# Substitutions in a minibinder against an actinomycete ester cyclase

The binder covered a largely acidic surface of an ester cyclase from Actinomycetes: a glutamate-bearing helix, a loop rich in carboxylates, and a second, more hydrophobic loop. All structures and binding outcomes here were computed, and none came from an assay.

Target sequence: MSTGTHTLTESLSETEHNKLVIQRFCRDYQSSPDHDPGVLEELIHPDAMDHSEDPDFPHGPSAVHEAHQELFSAFTDFRVEIRDQIAEGDKVCTFKRFHGIHAGPWMGVPATGRVVAFENIDIVRLVDGKIYEHWNVVDRHGLLRQLRGEVAGQ

Starting binder, 64 residues: EAYYEKIMRLARELIAAGGREPGFLEKAKKVRRQAKRSARYQPDFDPSLIEELKEKIEEAEAAQ

Folding the sequences together gives this model.
């Protein structure tokens, strides 16, 4: 009978731990009903930078929250579905699908009430188990077609 | 009020107030940054507000 001294927690690799940090970010911040920024202090490095922003965009957890305000204003019931994750070294690549209800203006389209789903692939580099750098590509064209009623969302 | 509309309102208030209030530079720089970012997603964002804030910031910095 095994002693049980070797748990999954004890054997978790850096890459497995880093994937869980991203999962917490998606679940506990982006998909949460109130988008409470309090959890970001646990997940986001104080010097974290986002390469998808302008070079003078600030660093750290409050900047991450600031960066989400436009999105959360335009899309209610916002939720992140993780489709896949791949990790190597200190980086995690996450294939995400964003879900929401188009409840505010976005890219020149006034609120439509449409249910939308659009995809995002991002790469995060983590330092000391916290999100430190971020890059992404978002399917903005697919989103805009849904907002204009040219294709169905989900 | 959509987020970008709130940012435009705050920008107009700061432009009208000028540079005399306490904390103007910190607030104006923050709101201008938010405006630049918001304008990426909102083509109806009035871009003159971003330039007017820049001018007010420069005036306040020069007065120090």

The binder's second helix and the following loop made most of the contacts, joined by its N-terminal residues. Each round applied substitutions to the running best binder.

## Round 1: Tyr4→Ile

Binder Tyr4, in the first helix, rested on target Pro105. With Tyr4→Ile, the modelled complex seemed far more loosely bound. The variant could not be placed reliably, so its contacts were unknown. A branched side chain may be a poor replacement for a flat ring against proline. Tyr4 stayed.

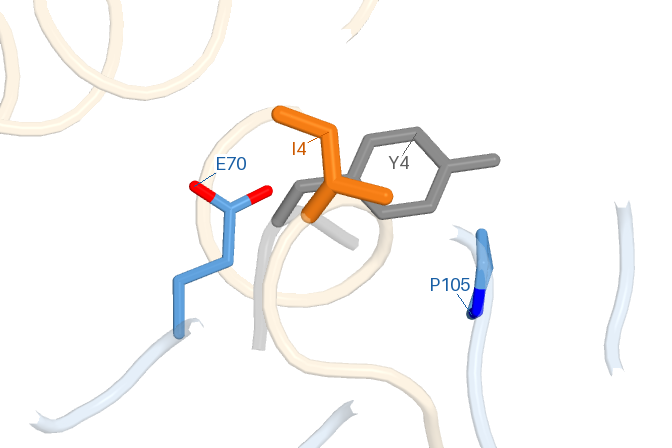
Tyr4→Ile near target Glu70 and Pro105, with the old side chain gray, the new one orange and target residues blue. Here and below, any dashes link polar atoms that lie close in one sampled model; a bond that most other predictions lack is treated as absent in the text.

## Round 2: Tyr41→Met

Binder Tyr41, ending the second helix, packed against target Glu70, Trp106 and Met107 and shared a backbone hydrogen bond with Met107. The predicted effect of Tyr41→Met on binding, judged against the running best, was a reduction. Methionine kept that bond and the Trp106 contact and reached target Arg140, but stopped packing against Glu70 and Met107. Binder Tyr3 also lost its backbone bond to target Ser73. A flexible chain probably filled the site less well than a ring, and it was dropped.

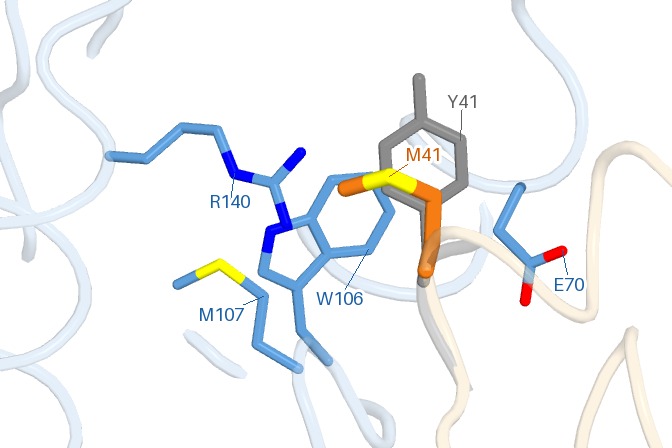
Tyr41→Met beside target Glu70, Trp106, Met107 and Arg140.

## Round 3: Tyr41→Phe

The same tyrosine, lying against target Glu70, Trp106 and Met107, next lost only its hydroxyl. Introducing Tyr41→Phe raised the binder's predicted affinity. Phenylalanine retained all those contacts, although binder Arg40 lost a hydrogen bond to the backbone of target Ser52. The contacts did not explain the gain, but this partly hydrophobic site may prefer a less polar ring. Phe41 was carried forward.

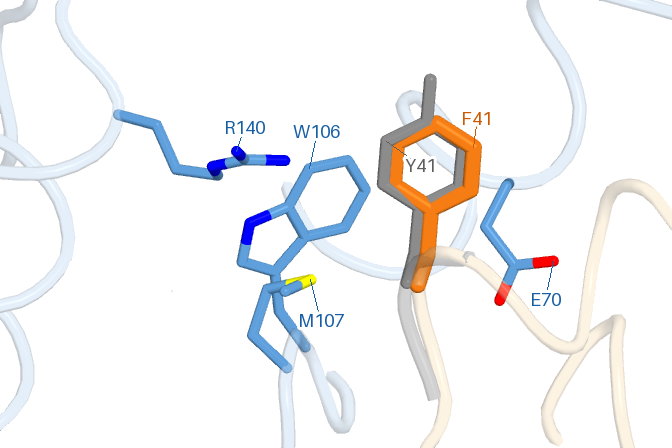
Tyr41→Phe beside target Glu70, Trp106, Met107 and Arg140.

## Round 4: Gln34→Ile

Binder Gln34, in the second helix, only grazed target Glu66. With Gln34→Ile, the computed complex seemed more loosely bound. Isoleucine packed against Glu66, perhaps too little compensation for losing a polar group near a carboxylate in this setting. The running best kept Gln34.

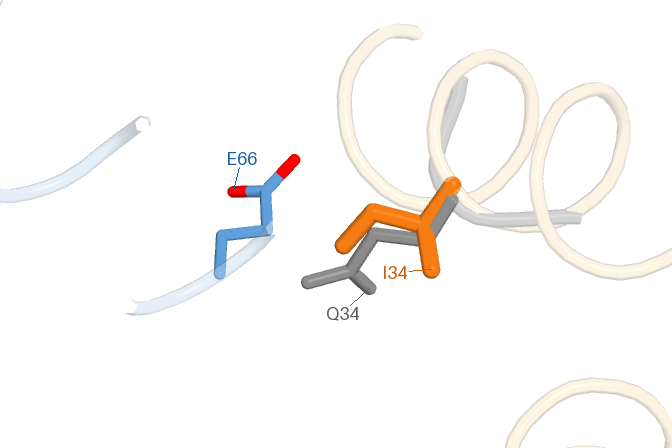
Gln34→Ile next to target Glu66.

## Round 5: Arg33→Val

In the running best, Arg33 of the second helix leaned on target Pro58. The effect of Arg33→Val was a reduction in predicted binding. Valine touched target Phe57 instead, and binder Tyr3 and Gln34 gained hydrogen bonds to target Glu66. Binder Arg40, however, came close to target Arg140, and repulsion may have offset those gains. The substitution was set aside.

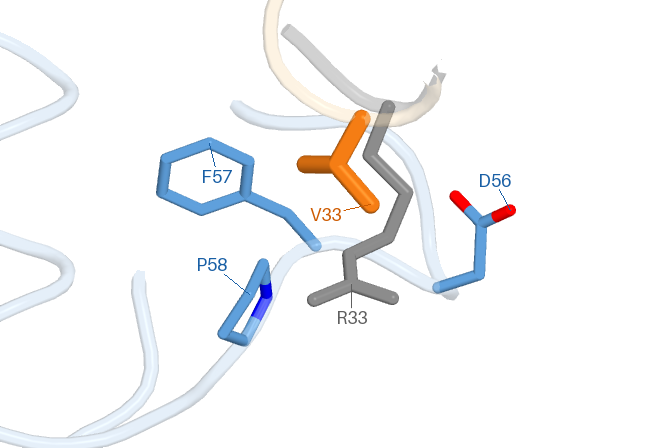
Arg33→Val with target Asp56, Phe57 and Pro58.

## Round 6: Ala2→Pro/Phe41→Gln

Binder Ala2, in the N-terminal loop, touched target Pro105, while Phe41 lay against target Glu70, Trp106 and Met107. Introducing Ala2→Pro/Phe41→Gln lowered the expected affinity. Pro2 made no lasting contact. Gln41 still met Glu70 and Trp106 and bonded to the backbones of target Met107 and Gly108, but binder Arg37 stopped packing against target Glu53 and Phe57. Losing the ring plausibly contributed, though the two substitutions could not be separated. Neither was kept.

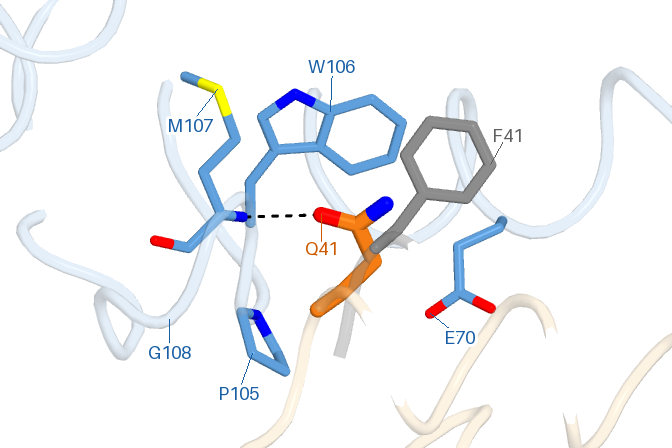
Phe41→Gln among target Glu70, Pro105, Trp106, Met107 and Gly108.

## Round 7: Tyr3→His/Phe41→Lys

Binder Tyr3, in the first helix, lay on target Gln69 and Glu70 and made a backbone hydrogen bond to Ser73; Phe41 occupied its site by target Trp106. With Tyr3→His/Phe41→Lys, the predicted complex seemed far more loosely bound. No dependable arrangement emerged. Making both packing residues more polar probably weakened the interface, with neither individually to blame. Both were discarded.

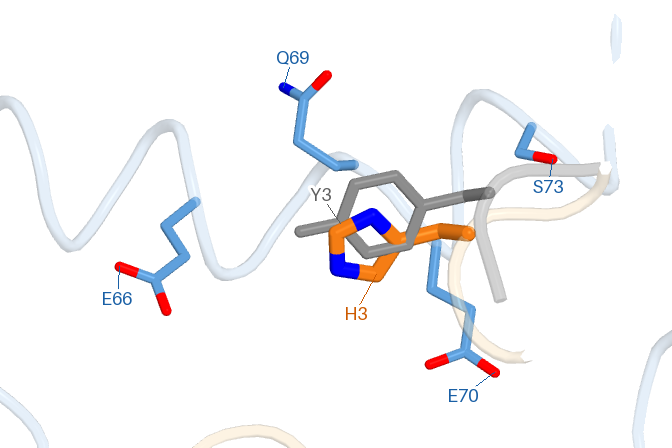
Tyr3→His with target Glu66, Gln69, Glu70 and Ser73.

## Round 8: Phe41→Leu

Binder Phe41 still contacted target Glu70, Trp106 and Met107. The computed effect of Phe41→Leu on binding was a reduction. Leucine preserved the backbone bond to Met107 but not the packing against it, while binder Tyr4 gained a backbone bond to Glu70. As with methionine, hydrophobicity without a ring appeared insufficient. Phe41 remained.

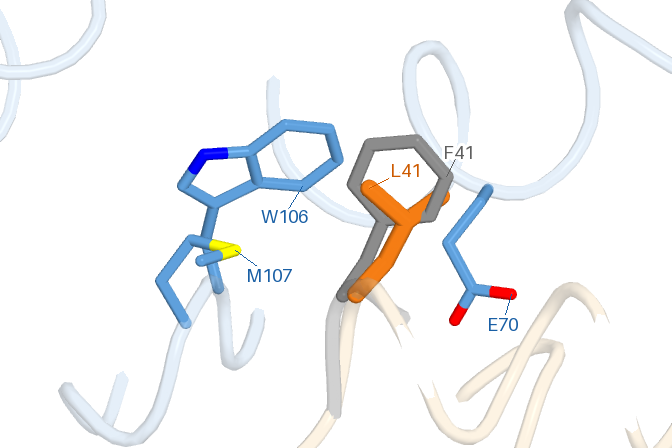
Phe41→Leu beside target Glu70, Trp106 and Met107.

## Round 9: Ala2→Asn/Gln42→Asn

Binder Ala2 touched target Pro105. Gln42, in the loop after the binder's second helix, packed against target Glu70 and hydrogen-bonded to both it and the Pro105 backbone. Introducing Ala2→Asn/Gln42→Asn sharply lowered the predicted affinity. Asn2 still met Pro105, but Asn42 merely brushed target Gly108, and binder Ser38 and Phe41 lost their Glu70 contacts as Tyr4 gained some. The shorter amide probably could not span both partners, although Asn2 may also have mattered. The pair was dropped.

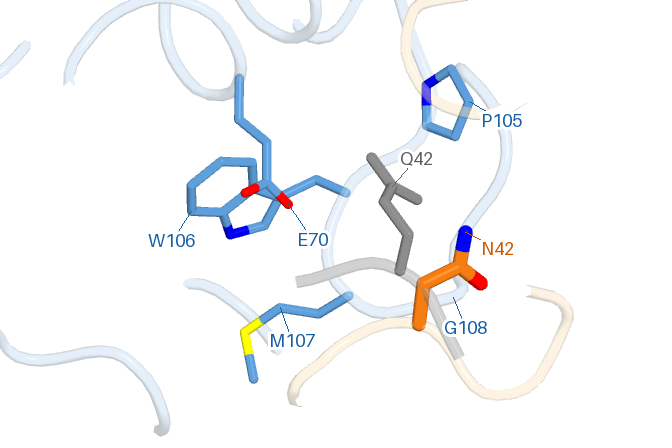
Gln42→Asn with target Glu70, Pro105, Trp106, Met107 and Gly108.

## Round 10: Gln42→Ile

Binder Gln42, bridging target Glu70 and Pro105, was now changed alone. With Gln42→Ile, the modelled complex seemed much more loosely bound. The binder's position was uncertain, but isoleucine's side chain cannot form hydrogen bonds, so loss of the bridge was a likely cause. Gln42 stayed.

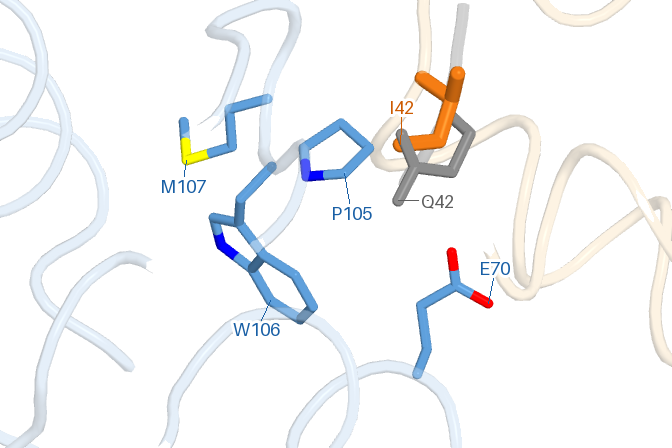
Gln42→Ile with target Glu70, Pro105, Trp106 and Met107.

## Round 11: Ala2→Leu/Arg37→Leu

Binder Ala2 sat against target Pro105. Arg37, in the binder's second helix, packed among target Glu53, Phe57 and Ala67, forming a salt bridge with Glu53 and a hydrogen bond to the Ala67 backbone. The predicted effect of Ala2→Leu/Arg37→Leu on binding was a large reduction. No trustworthy placement resulted. Leucine could supply neither of arginine's polar interactions, a plausible cause that this pair did not isolate. Neither was retained.

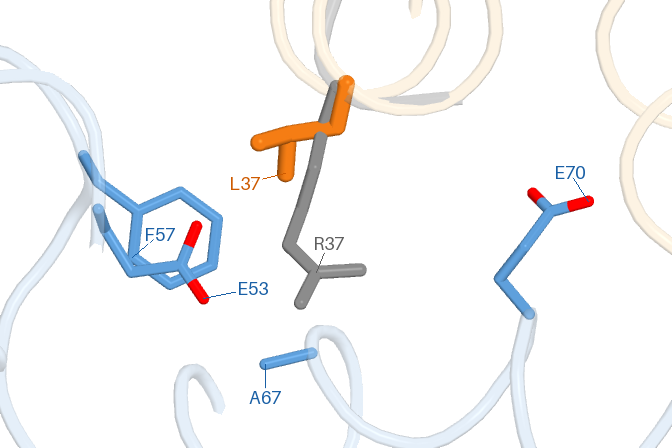
Arg37→Leu, with the variant laid onto the earlier design's pose, near target Glu53, Phe57, Ala67 and Glu70.

## Round 12: Arg33→Val/Gln34→Ile

Binder Arg33 rested on target Pro58, and its neighbour Gln34 skimmed target Glu66. Introducing Arg33→Val/Gln34→Ile raised the computed affinity, although each had lowered it alone. Val33 packed against target Asp56 and Phe57, Ile34 packed against Glu66, and binder Tyr3 gained a hydrogen bond to Glu66. The adjacent branched side chains may have settled together as one nonpolar patch, without the close approach of arginines seen in round 5. Both were carried forward.

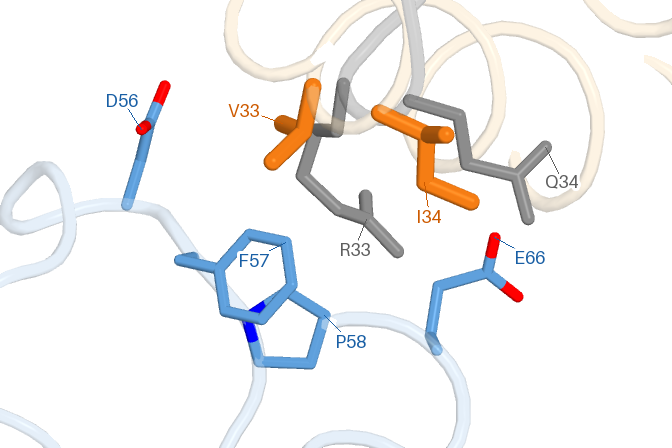
Arg33→Val/Gln34→Ile with target Asp56, Phe57, Pro58 and Glu66.

## Round 13: Glu21→Ala

Glu21, in a binder loop, had no persistent contact with the target. With Glu21→Ala, the modelled complex seemed about as tightly bound. Alanine made no stable contact either, consistent with a position outside the interface. The running best was unchanged.

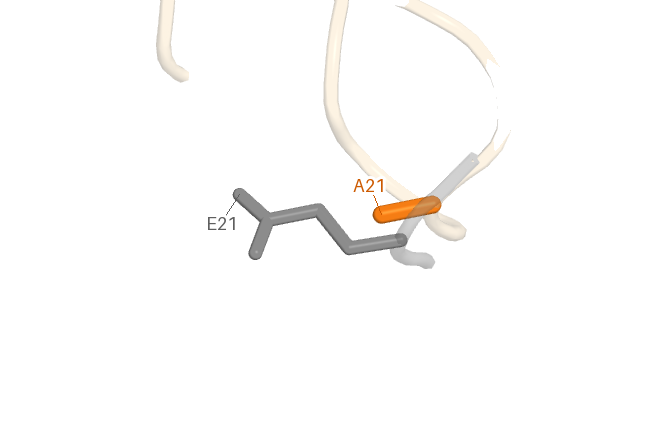
Glu21→Ala, with no target residue near enough to draw.

## Round 14: Met8→Glu

Binder Met8, in the first helix, had no lasting target contact. The predicted effect of Met8→Glu on binding, judged against the running best, was an improvement. Glu8 had none either, and binder Phe41 and Gln42 stopped packing against target Glu70, so the contacts did not explain the gain. An indirect effect on the binder's helices was possible. Glu8 was carried forward.

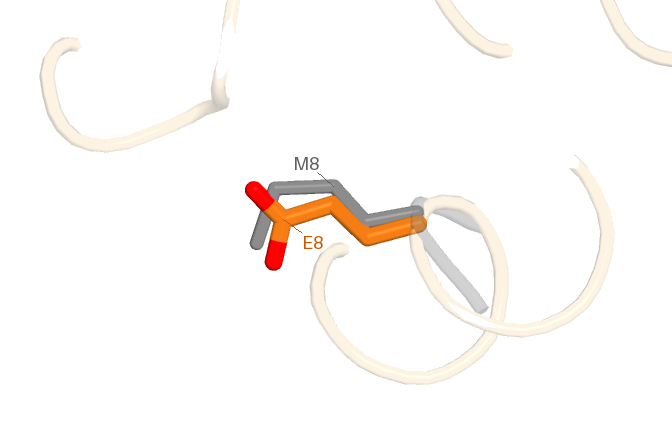
Met8→Glu, with no target residue within drawing range.

## Round 15: Val33→Arg/Gln42→Asn

Binder Val33 lay on target Asp56 and Phe57, and Gln42 linked target Glu70 and Pro105. Introducing Val33→Arg/Gln42→Asn greatly lowered the expected affinity. Arg33 met target Pro58 and formed a salt bridge with Glu66, while Asn42 bonded only to Glu70. Binder Tyr3 lost its Glu66 bond, and Phe41 its packing against target Met107. Both the broken bridge and the split Val33–Ile34 pair could have contributed. Neither substitution was kept.

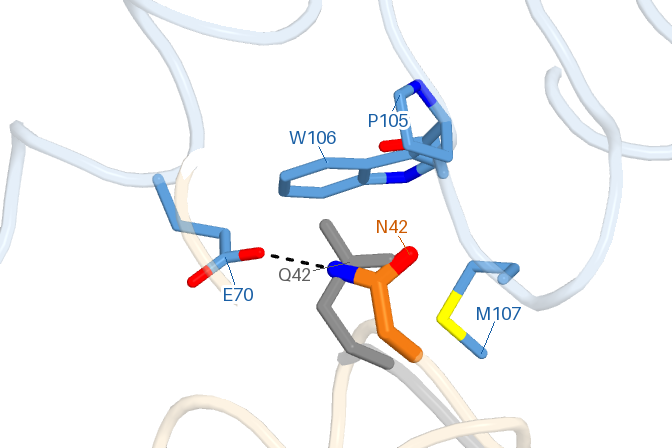
Gln42→Asn with target Glu70, Pro105, Trp106 and Met107.

## Round 16: Ile34→Val

Binder Ile34 sat against target Glu66. With Ile34→Val, the computed complex seemed roughly as tightly bound. Valine maintained the contact, suggesting that isoleucine's extra carbon added little. Ile34 stayed.

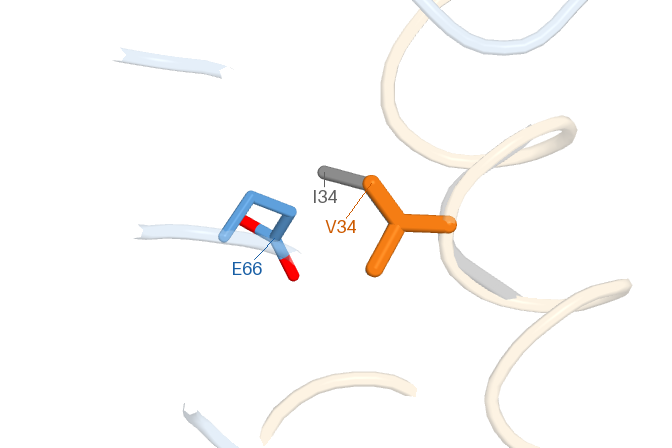
Ile34→Val next to target Glu66.

## The final design

The overall best came from round 14 and carried Met8→Glu/Arg33→Val/Gln34→Ile/Tyr41→Phe. It was predicted to bind far better than the start, with a confidently modelled interface.

Final sequence: EAYYEKIERLARELIAAGGREPGFLEKAKKVRVIAKRSARFQPDFDPSLIEELKEKIEEAEAAQ

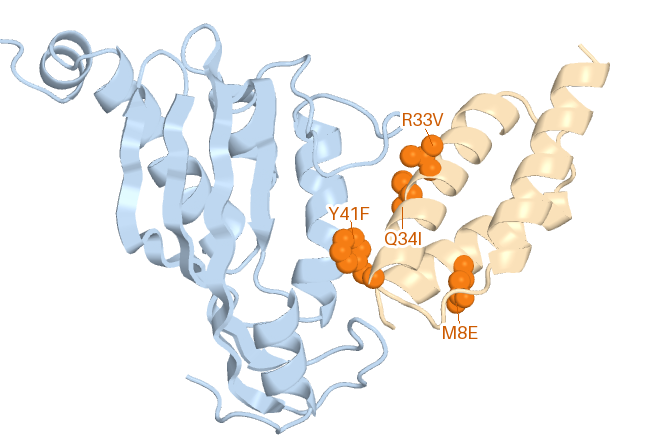
The final complex, with the target pale blue, the binder pale orange and side chains that differ from the start as orange spheres.

## What this target wants from a binder

At the target's Pro105–Gly108 loop, the predictions favored aromatic binder residues: tyrosine at position 4 and a ring at 41, preferably phenylalanine. They also favored glutamine at 42, apparently long and polar enough to link that loop to target Glu70. Binder Tyr3 and Arg37 engaged the target's helix, and Lys36, Arg37 and Arg40 formed salt bridges with the acidic loop, though none of these was tested alone.

The predictions preferred branched nonpolar residues at binder positions 33 and 34 only as a pair, with isoleucine or valine serving at 34, and glutamate at 8 for unclear reasons. They argued against nonaromatic residues at 41, isoleucine at 4, a shorter or nonpolar side chain at 42 and, more tentatively, giving up Tyr3 or Arg37.